The target is a hemerythrin HHE cation-binding protein from Acidiferrobacter.

Target sequence: MRIGEKGERGGPGFDDPLGLLAACHERIQGHCATLVRLAAHVRIHGGDGEARVAAARVHHYFAQAGRWHHEDEERDLAPLLGHHGDPALTALVARLMTEHRALEQAYASLEPVLRALPAAPGDVPIEPYVSLMRAHMAAENTMLLPRARALLAPSEITALGRAMAARRGVTIPGP

Starting nanobody, numbered sequentially along the chain: QVQLVESGGGLVQPGRSLRLSCAASGYTVRDYAMAWYRQAPGKQRELVASIFPADFTKYADSVKGRFTISRDNGKNTVYLQMNSLKPEDTAVYYCNVFGGRYWGQGTQVTVSS

A model of the two together, with the target as the first chain:
């Protein structure tokens, strides 16, 4: 699935890669909301068919699109920002990349439960992941992305979009 | 484990050329932003040239038009072609991935009459 072509109606394309990153945050927030509803449902009704469909949808998203999102930030955006040499921005980026490792660990604890929900009513341990992810996205939305938009030159924006498209196997027409 | 081995330095006269090589392991150079840095005696290490995923490149103003960064993904190697060398280019040259904490020994470039 191509984010710029199919994932978001009327949303940003690869010519607005910072907009795509923000749109990914909105999708991730939707999946976090789904996890909250899933946990409430399973607490009362257990891991029935409806719960399994919701869990599968969340898992499917994070198995691919969620990973691409972190790679966009780590492999493409962060080096471009670091090339500008601003110490405060460099420290912010380092913190956010460390948080990606913590998110991976938190999700690794959650994923097996999502893939095999118990039929009986019980708890789904979503809060460590959801709490960390929401705080992380808030920091990116309010601190990282605005600084990136103010700092990156048009050629750097183009390079970011091309790298994000290449990661997804999408061909972007030349100038 | 990351290893970066720089080579290709030497003593040359002004106006001549050198090609530096950086053999990398622990990173796939295609997938990461890679860069050459240099450090002259008594100065801080400075960024010279970068190559990003999708082959976008950037250069320090002092080397634009004279230096070219490139990579060979099959050999997992990054290169710096240095033309029209000046005494001011004298330094130890290092390569690294963006944000990398490990530094190799570097390769000495000396440009002198």
């Amino acid at each position: 699935m191509r984010i710029g072509e199919k994932g978001e109606r009327g949303g940003p394309g690869f010519d607005d890669p910072l907009g795509l990153l923000a749109a990914c945050h909105e999708r991730i927030q939707g999946h976090c909301a789904t996890l909250v509803r899933l946990a409430a449902h399973v607490r009362i009704h257990g891991g029935d068919g409806e719960a399994r469909v919701a869990a599968a949808r969340v898992h499917h998203y994070f198995a691919q699109a969620g990973r691409w999102h972190h790679e966009d930030e780590e492999r493409d955006l962060a080096p471009l920002l670091g090339h500008h040499g601003d110490p405060a921005l460099t420290a912010l980026v380092a913190r956010l990349m460390t948080e990606h490792r913590a998110l991976e660990q938190a999700y690794a604890s959650l994923e097996p439960v999502l893939r095999a929900l118990p039929a009986a009513p019980g708890d789904v341990p979503i809060e460590p992941y959801v709490s960390l992810m929401r705080a992380h996205m808030a920091a990116e939305n309010t601190m990282l992305l605005p600084r990136a938009r103010a700092l990156l030159a048009p050629s750097e924006i183009t390079a970011l979009g091309r790298a994000m498209a290449a990661r997804r196997g999408v061909t972007i027409p030349g100038p | 484990q990351v290893q970066l081995v720089e080579s290709g330095g030497g003593l040359v006269q002004p106006g001549r050329s050198l090609r530096l090589s950086c053999a990398a392991s622990g990173y796939t150079v295609r997938d990461y932003a890679m860069a050459w840095y240099r450090q002259a005696p008594g100065k801080q290490r400075e960024l010279v040239a970068s190559i990003f995923p999708a082959d976008f490149t950037k250069y320090a103003d002092s080397v634009k038009g004279r230096f070219t960064i490139s990579r060979d993904n099959g050999k997992n190697t990054v290169y710096l072609q240095m033309n029209s060398l000046k005494p001011e280019d004298t330094a130890v040259y290092y390569c690294n991935v963006f944000g990398g904490r490990y530094w190799g020994q570097g390769t000495q470039v000396t440009v002198s009459s």

All structures and changes in binding described here come from computation, and none from measurement.

## Variant 1: Y32L+F56G

Two aromatic residues of the binder are replaced, Y32 in CDR1 and F56 in CDR2. Their contacts are unknown because the starting design cannot be placed reliably on the target. The variant ranks worse and is dropped. Its placement is also uncertain, so no contact explains the result.

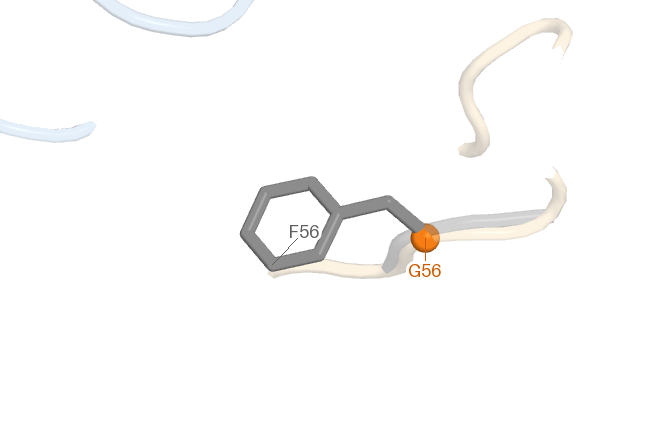
Close-up of F56G with the old binder laid onto the new pose, the old side chain gray and the new one orange; target residues, blue when drawn, are too distant to appear. In every panel, a dashed line is a polar contact in that particular model; the text follows the consensus of the predictions, so the two can differ.

## Variant 2: F52M+K58Y

In CDR2, F52 becomes a flexible methionine and K58 an uncharged aromatic tyrosine; neither original residue has an assignable partner. The predicted effect is negative, and the starting design stays. The binding mode remains unresolved, leaving the cause open.

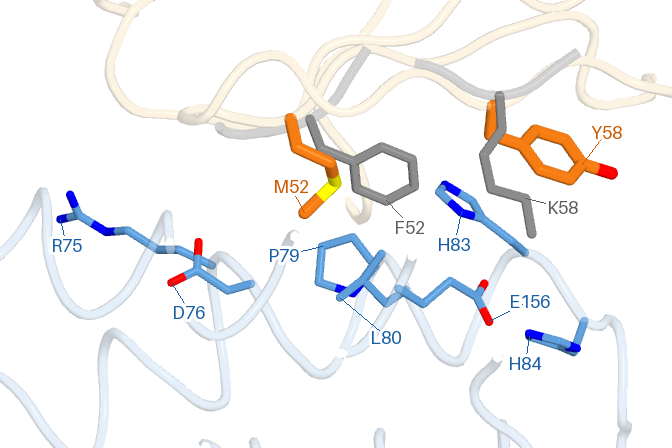
F52M+K58Y, with target residues including P79, L80, H83 and E156.

## Variant 3: F52L

Binder F52, still without defined contacts, is changed alone to the smaller, aliphatic leucine. Predicted affinity decreases relative to the starting design, and the mutation is set aside. Neither complex is modelled reliably enough to suggest why.

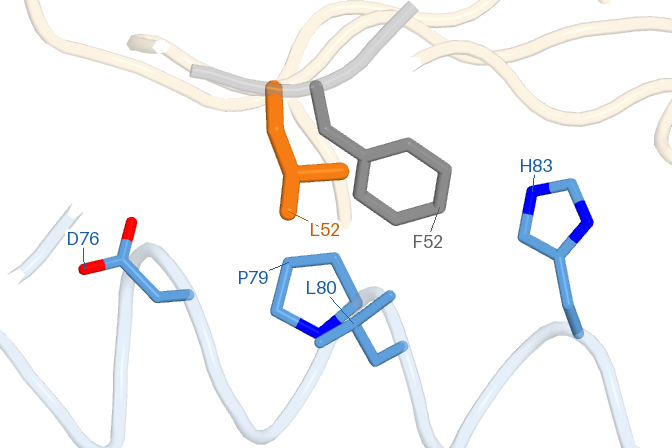
F52L, with target D76, P79, L80 and H83.

## Variant 4: A54I+Y59Q

This CDR2 pair enlarges A54 and exchanges the ring of Y59 for a polar amide. Neither old residue has known contacts. The modelled interface improves, making this the best design so far. The binder now adopts a defined pose, in which I54 rests against target A159 and R162 while Q59 only grazes target H83. Isoleucine plausibly supplies nonpolar surface to cover the alanine and the arginine's aliphatic stem, although the two mutations are not tested separately.

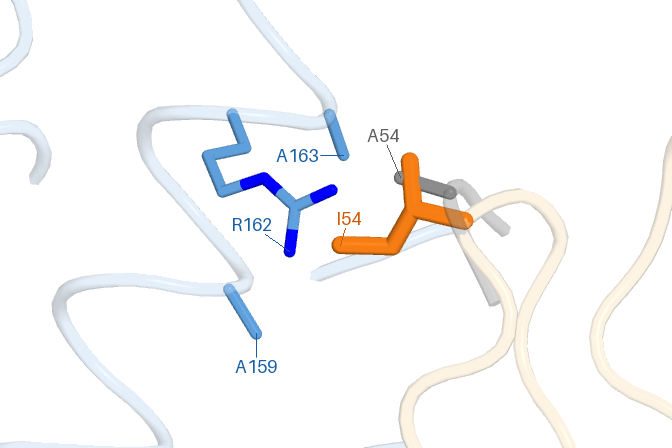
A54I, with target A159, R162 and A163.

## Variant 5: D31S+S50G

Binder D31 in CDR1 makes marginal contact with target R75, whereas S50 in CDR2 lies against target H83 and hydrogen-bonds to it. With both shortened, the design ranks far worse and is discarded. It no longer has a dependable pose. Loss of the serine hydroxyl is a likely cause, but D31S may contribute.

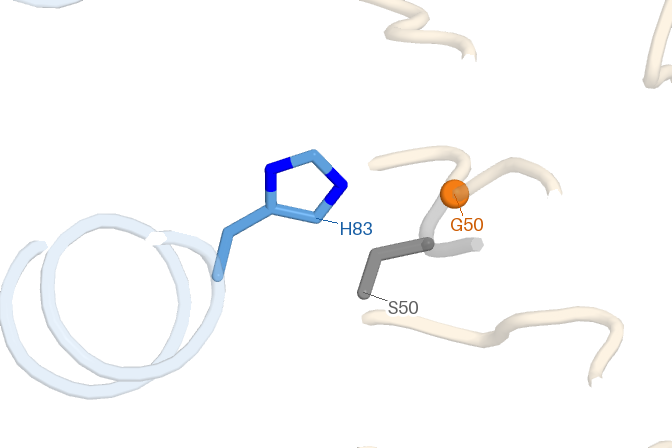
S50G, with target H83.

## Variant 6: K58Y

In the best design so far, K58 of CDR2 contacts target H83 and E156, forming a salt bridge with the latter. Tyrosine here has a strongly negative predicted effect, so lysine stays. The binder's placement becomes uncertain. A rigid ring probably fits poorly where a flexible chain lay, and it cannot preserve the charge pair.

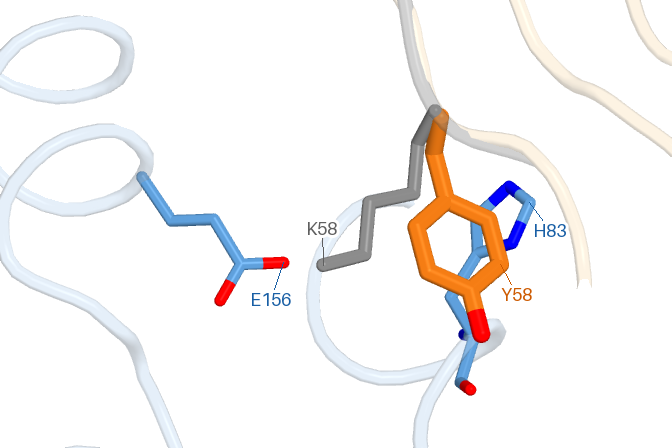
K58Y laid onto the earlier design's pose, with target H83 and E156.

## Variant 7: S50G+Q59E

Both mutated CDR2 residues meet target H83, S50 through packing and a hydrogen bond, Q59 only lightly. The modelled interface deteriorates sharply, and neither mutation is kept. No new contacts can be assigned. A second large loss involving S50G points toward a role for the serine, though the added negative charge at binder position 59 is another possible cause.

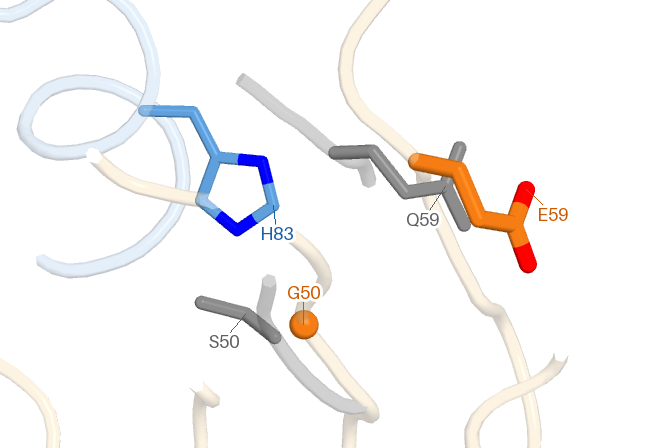
S50G+Q59E, with target H83.

## Variant 8: P53I

Isoleucine replaces P53, a CDR2 residue with no consistent target contact. Predicted affinity increases greatly, and the mutation joins A54I+Y59Q in the best design so far. I53 sits against target A163, on the helix already engaged by binder I54. The gain probably comes from extending this hydrophobic patch, and perhaps from freeing the loop of proline's backbone constraint.

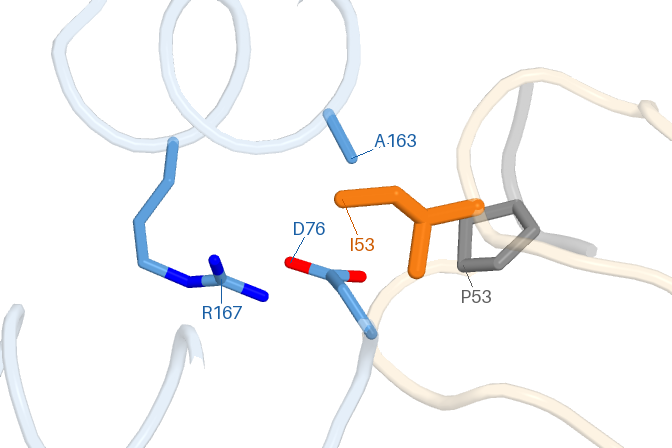
P53I, with target D76, A163 and R167.

## Variant 9: K58E

This mutation reverses the charge of binder K58, which lies along target H83 and pairs with target E156. The variant ranks far worse and is not retained. Its pose is unresolved, but a reasonable inference is that glutamate turns attraction to target E156 into repulsion.

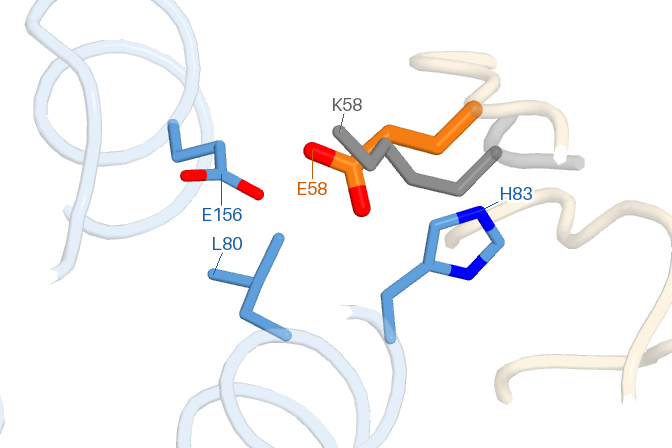
K58E, with target L80, H83 and E156.

## Variant 10: Q59P+F98L

Q59 in CDR2 just reaches target H83, and F98 in CDR3 covers target A78 and P79. Changing both causes a large decrease in predicted affinity, and the pair is dropped. The variant cannot be positioned with confidence. Leucine may cover the target helix less fully than a phenyl ring, or proline may distort the binder backbone; the result does not distinguish these explanations.

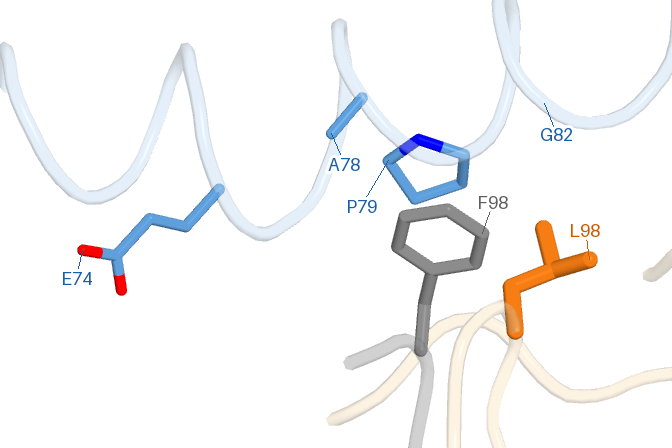
F98L, with target E74, A78, P79 and G82.

## Variant 11: F52L+K58M

Two CDR2 residues change: F52, which contacts target P79 and L80, and K58, which contacts target H83 and forms the salt bridge to E156. The predicted effect is strongly positive, and both mutations are carried forward.

L52 keeps the contacts with target P79 and L80. M58 gives up target E156 but now meets P79 and L80 as well as H83. Elsewhere, binder A33 gains contact with target R75, and a backbone hydrogen bond forms between binder S50 and target H83. Methionine, unbranched and flexible like lysine, appears to offset the lost salt bridge with nonpolar packing. F52L alone ranks worse in the starting design, but that background differs, so neither mutation can take sole credit.

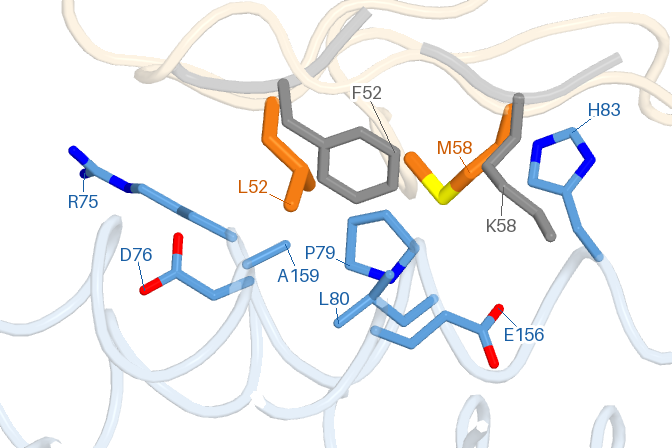
F52L+K58M, with target residues including R75, P79, L80, H83 and E156.

## Variant 12: L52V+F98S

Binder L52 touches target P79 and L80, while binder F98 touches target A78 and P79. When both are made smaller, the modelled interface deteriorates severely, and the best design so far is unchanged. No reliable pose remains. The pair probably removes too much hydrophobic surface around target P79, although each mutation's share is unknown.

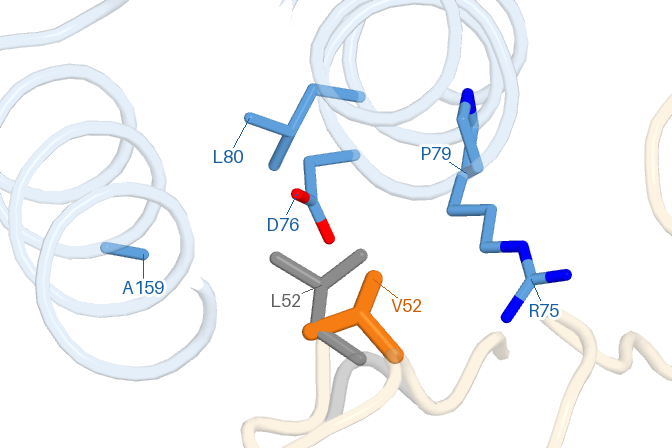
L52V, with target R75, D76, P79, L80 and A159.

## Variant 13: I53P

Proline returns to CDR2 in place of I53, which rests on target A163. This reversion ranks worse, so isoleucine is retained. P53 makes only glancing contact with target R75 and D76, and binder L52 picks up target D76. These additions apparently do not make up for the lost packing against target A163, in agreement with variant 8.

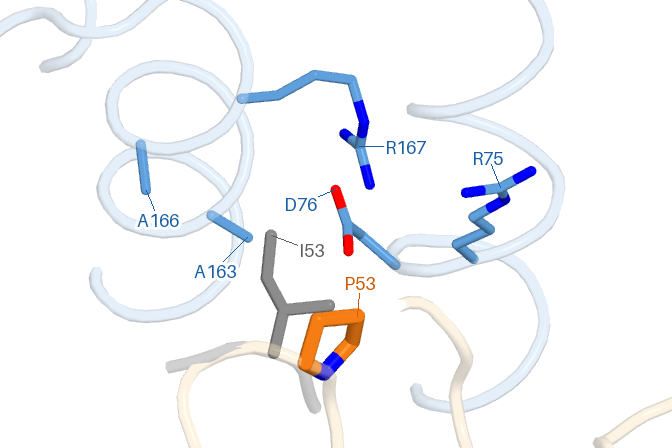
I53P, with target R75, D76, A163, A166 and R167.

## Variant 14: F56T+M58L

In CDR2, F56 spans target L80, S155, E156 and A159, and M58 lies against target P79, L80 and H83. Predicted affinity decreases steeply with the two replacements, and neither is adopted. The new contacts cannot be determined. Threonine is probably too small to bridge the target helices as phenylalanine does, and branched leucine may lack methionine's reach; either could account for the loss.

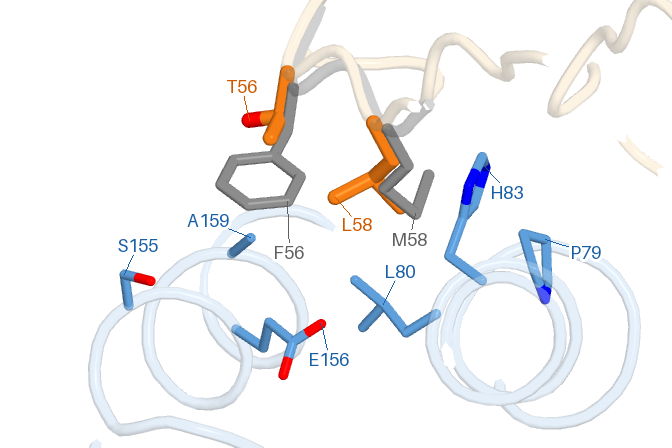
F56T+M58L, with target P79, L80, H83, S155, E156 and A159.

## Variant 15: M58R

Arginine restores a positive charge at binder position 58, where methionine contacts target P79, L80 and H83. The predicted effect is negative, and methionine stays. R58 retains target H83 and forms a salt bridge with E156, but leaves P79 and L80. Binder L52 also loses target P79, and the backbone hydrogen bond between binder S50 and target H83 disappears. In this background, the charge pair seems to be worth less than the interactions it displaces.

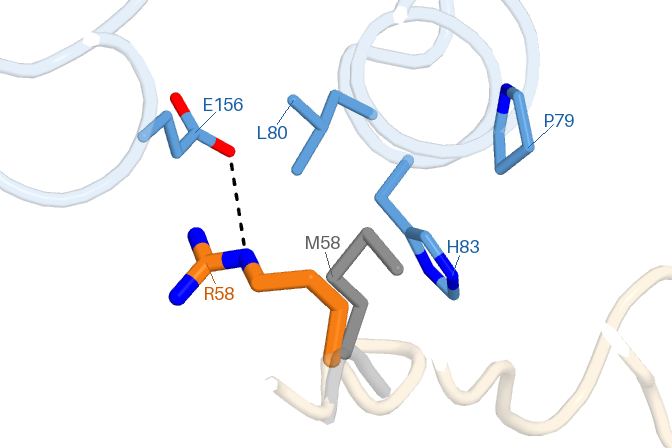
M58R, with target P79, L80, H83 and E156.

## The resulting design

The best design overall is variant 11, which carries F52L+P53I+A54I+K58M+Y59Q. It ranks far better than the starting nanobody, and its interface is predicted with confidence.

Final sequence: QVQLVESGGGLVQPGRSLRLSCAASGYTVRDYAMAWYRQAPGKQRELVASILIIDFTMQADSVKGRFTISRDNGKNTVYLQMNSLKPEDTAVYYCNVFGGRYWGQGTQVTVSS

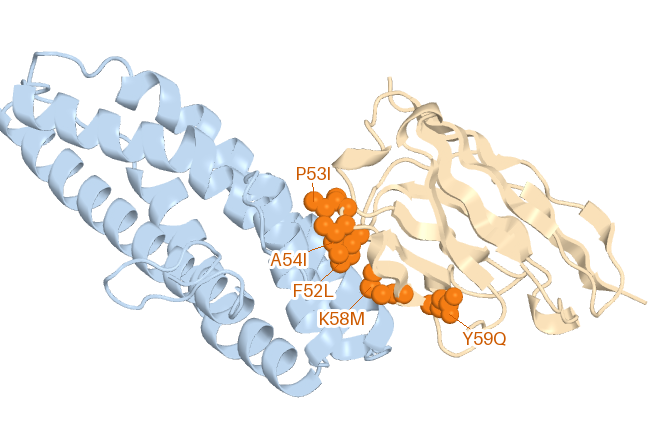
The whole final complex, with the target pale blue, the binder pale orange and the side chains that differ from the start as orange spheres.

The predictions favor a largely hydrophobic CDR2 laid across two helical stretches of the target. Isoleucines at binder positions 53 and 54 together cover target A159, R162 and A163, with the clearest evidence for I53. Binder L52 and M58 share target P79 and L80, and position 58 appears to suit a long, flexible, uncharged side chain. Binder F56 links the two stretches, and F98 in CDR3 covers target A78 and P79.

Polar contacts border this core. Binder S50 hydrogen-bonds to target H83, while framework L47 lies against target G82 and H83. In CDR1, D31 makes a backbone hydrogen bond with target R75, against which binder Y32 and A33 also rest.

The predictions disfavor proline at binder position 53 and tyrosine or glutamate at 58, where even a salt-bridging arginine ranks below methionine. They also favor keeping the small hydroxyl side chain at 50 and the aromatic rings at 56 and 98, although these three positions are changed only alongside other mutations.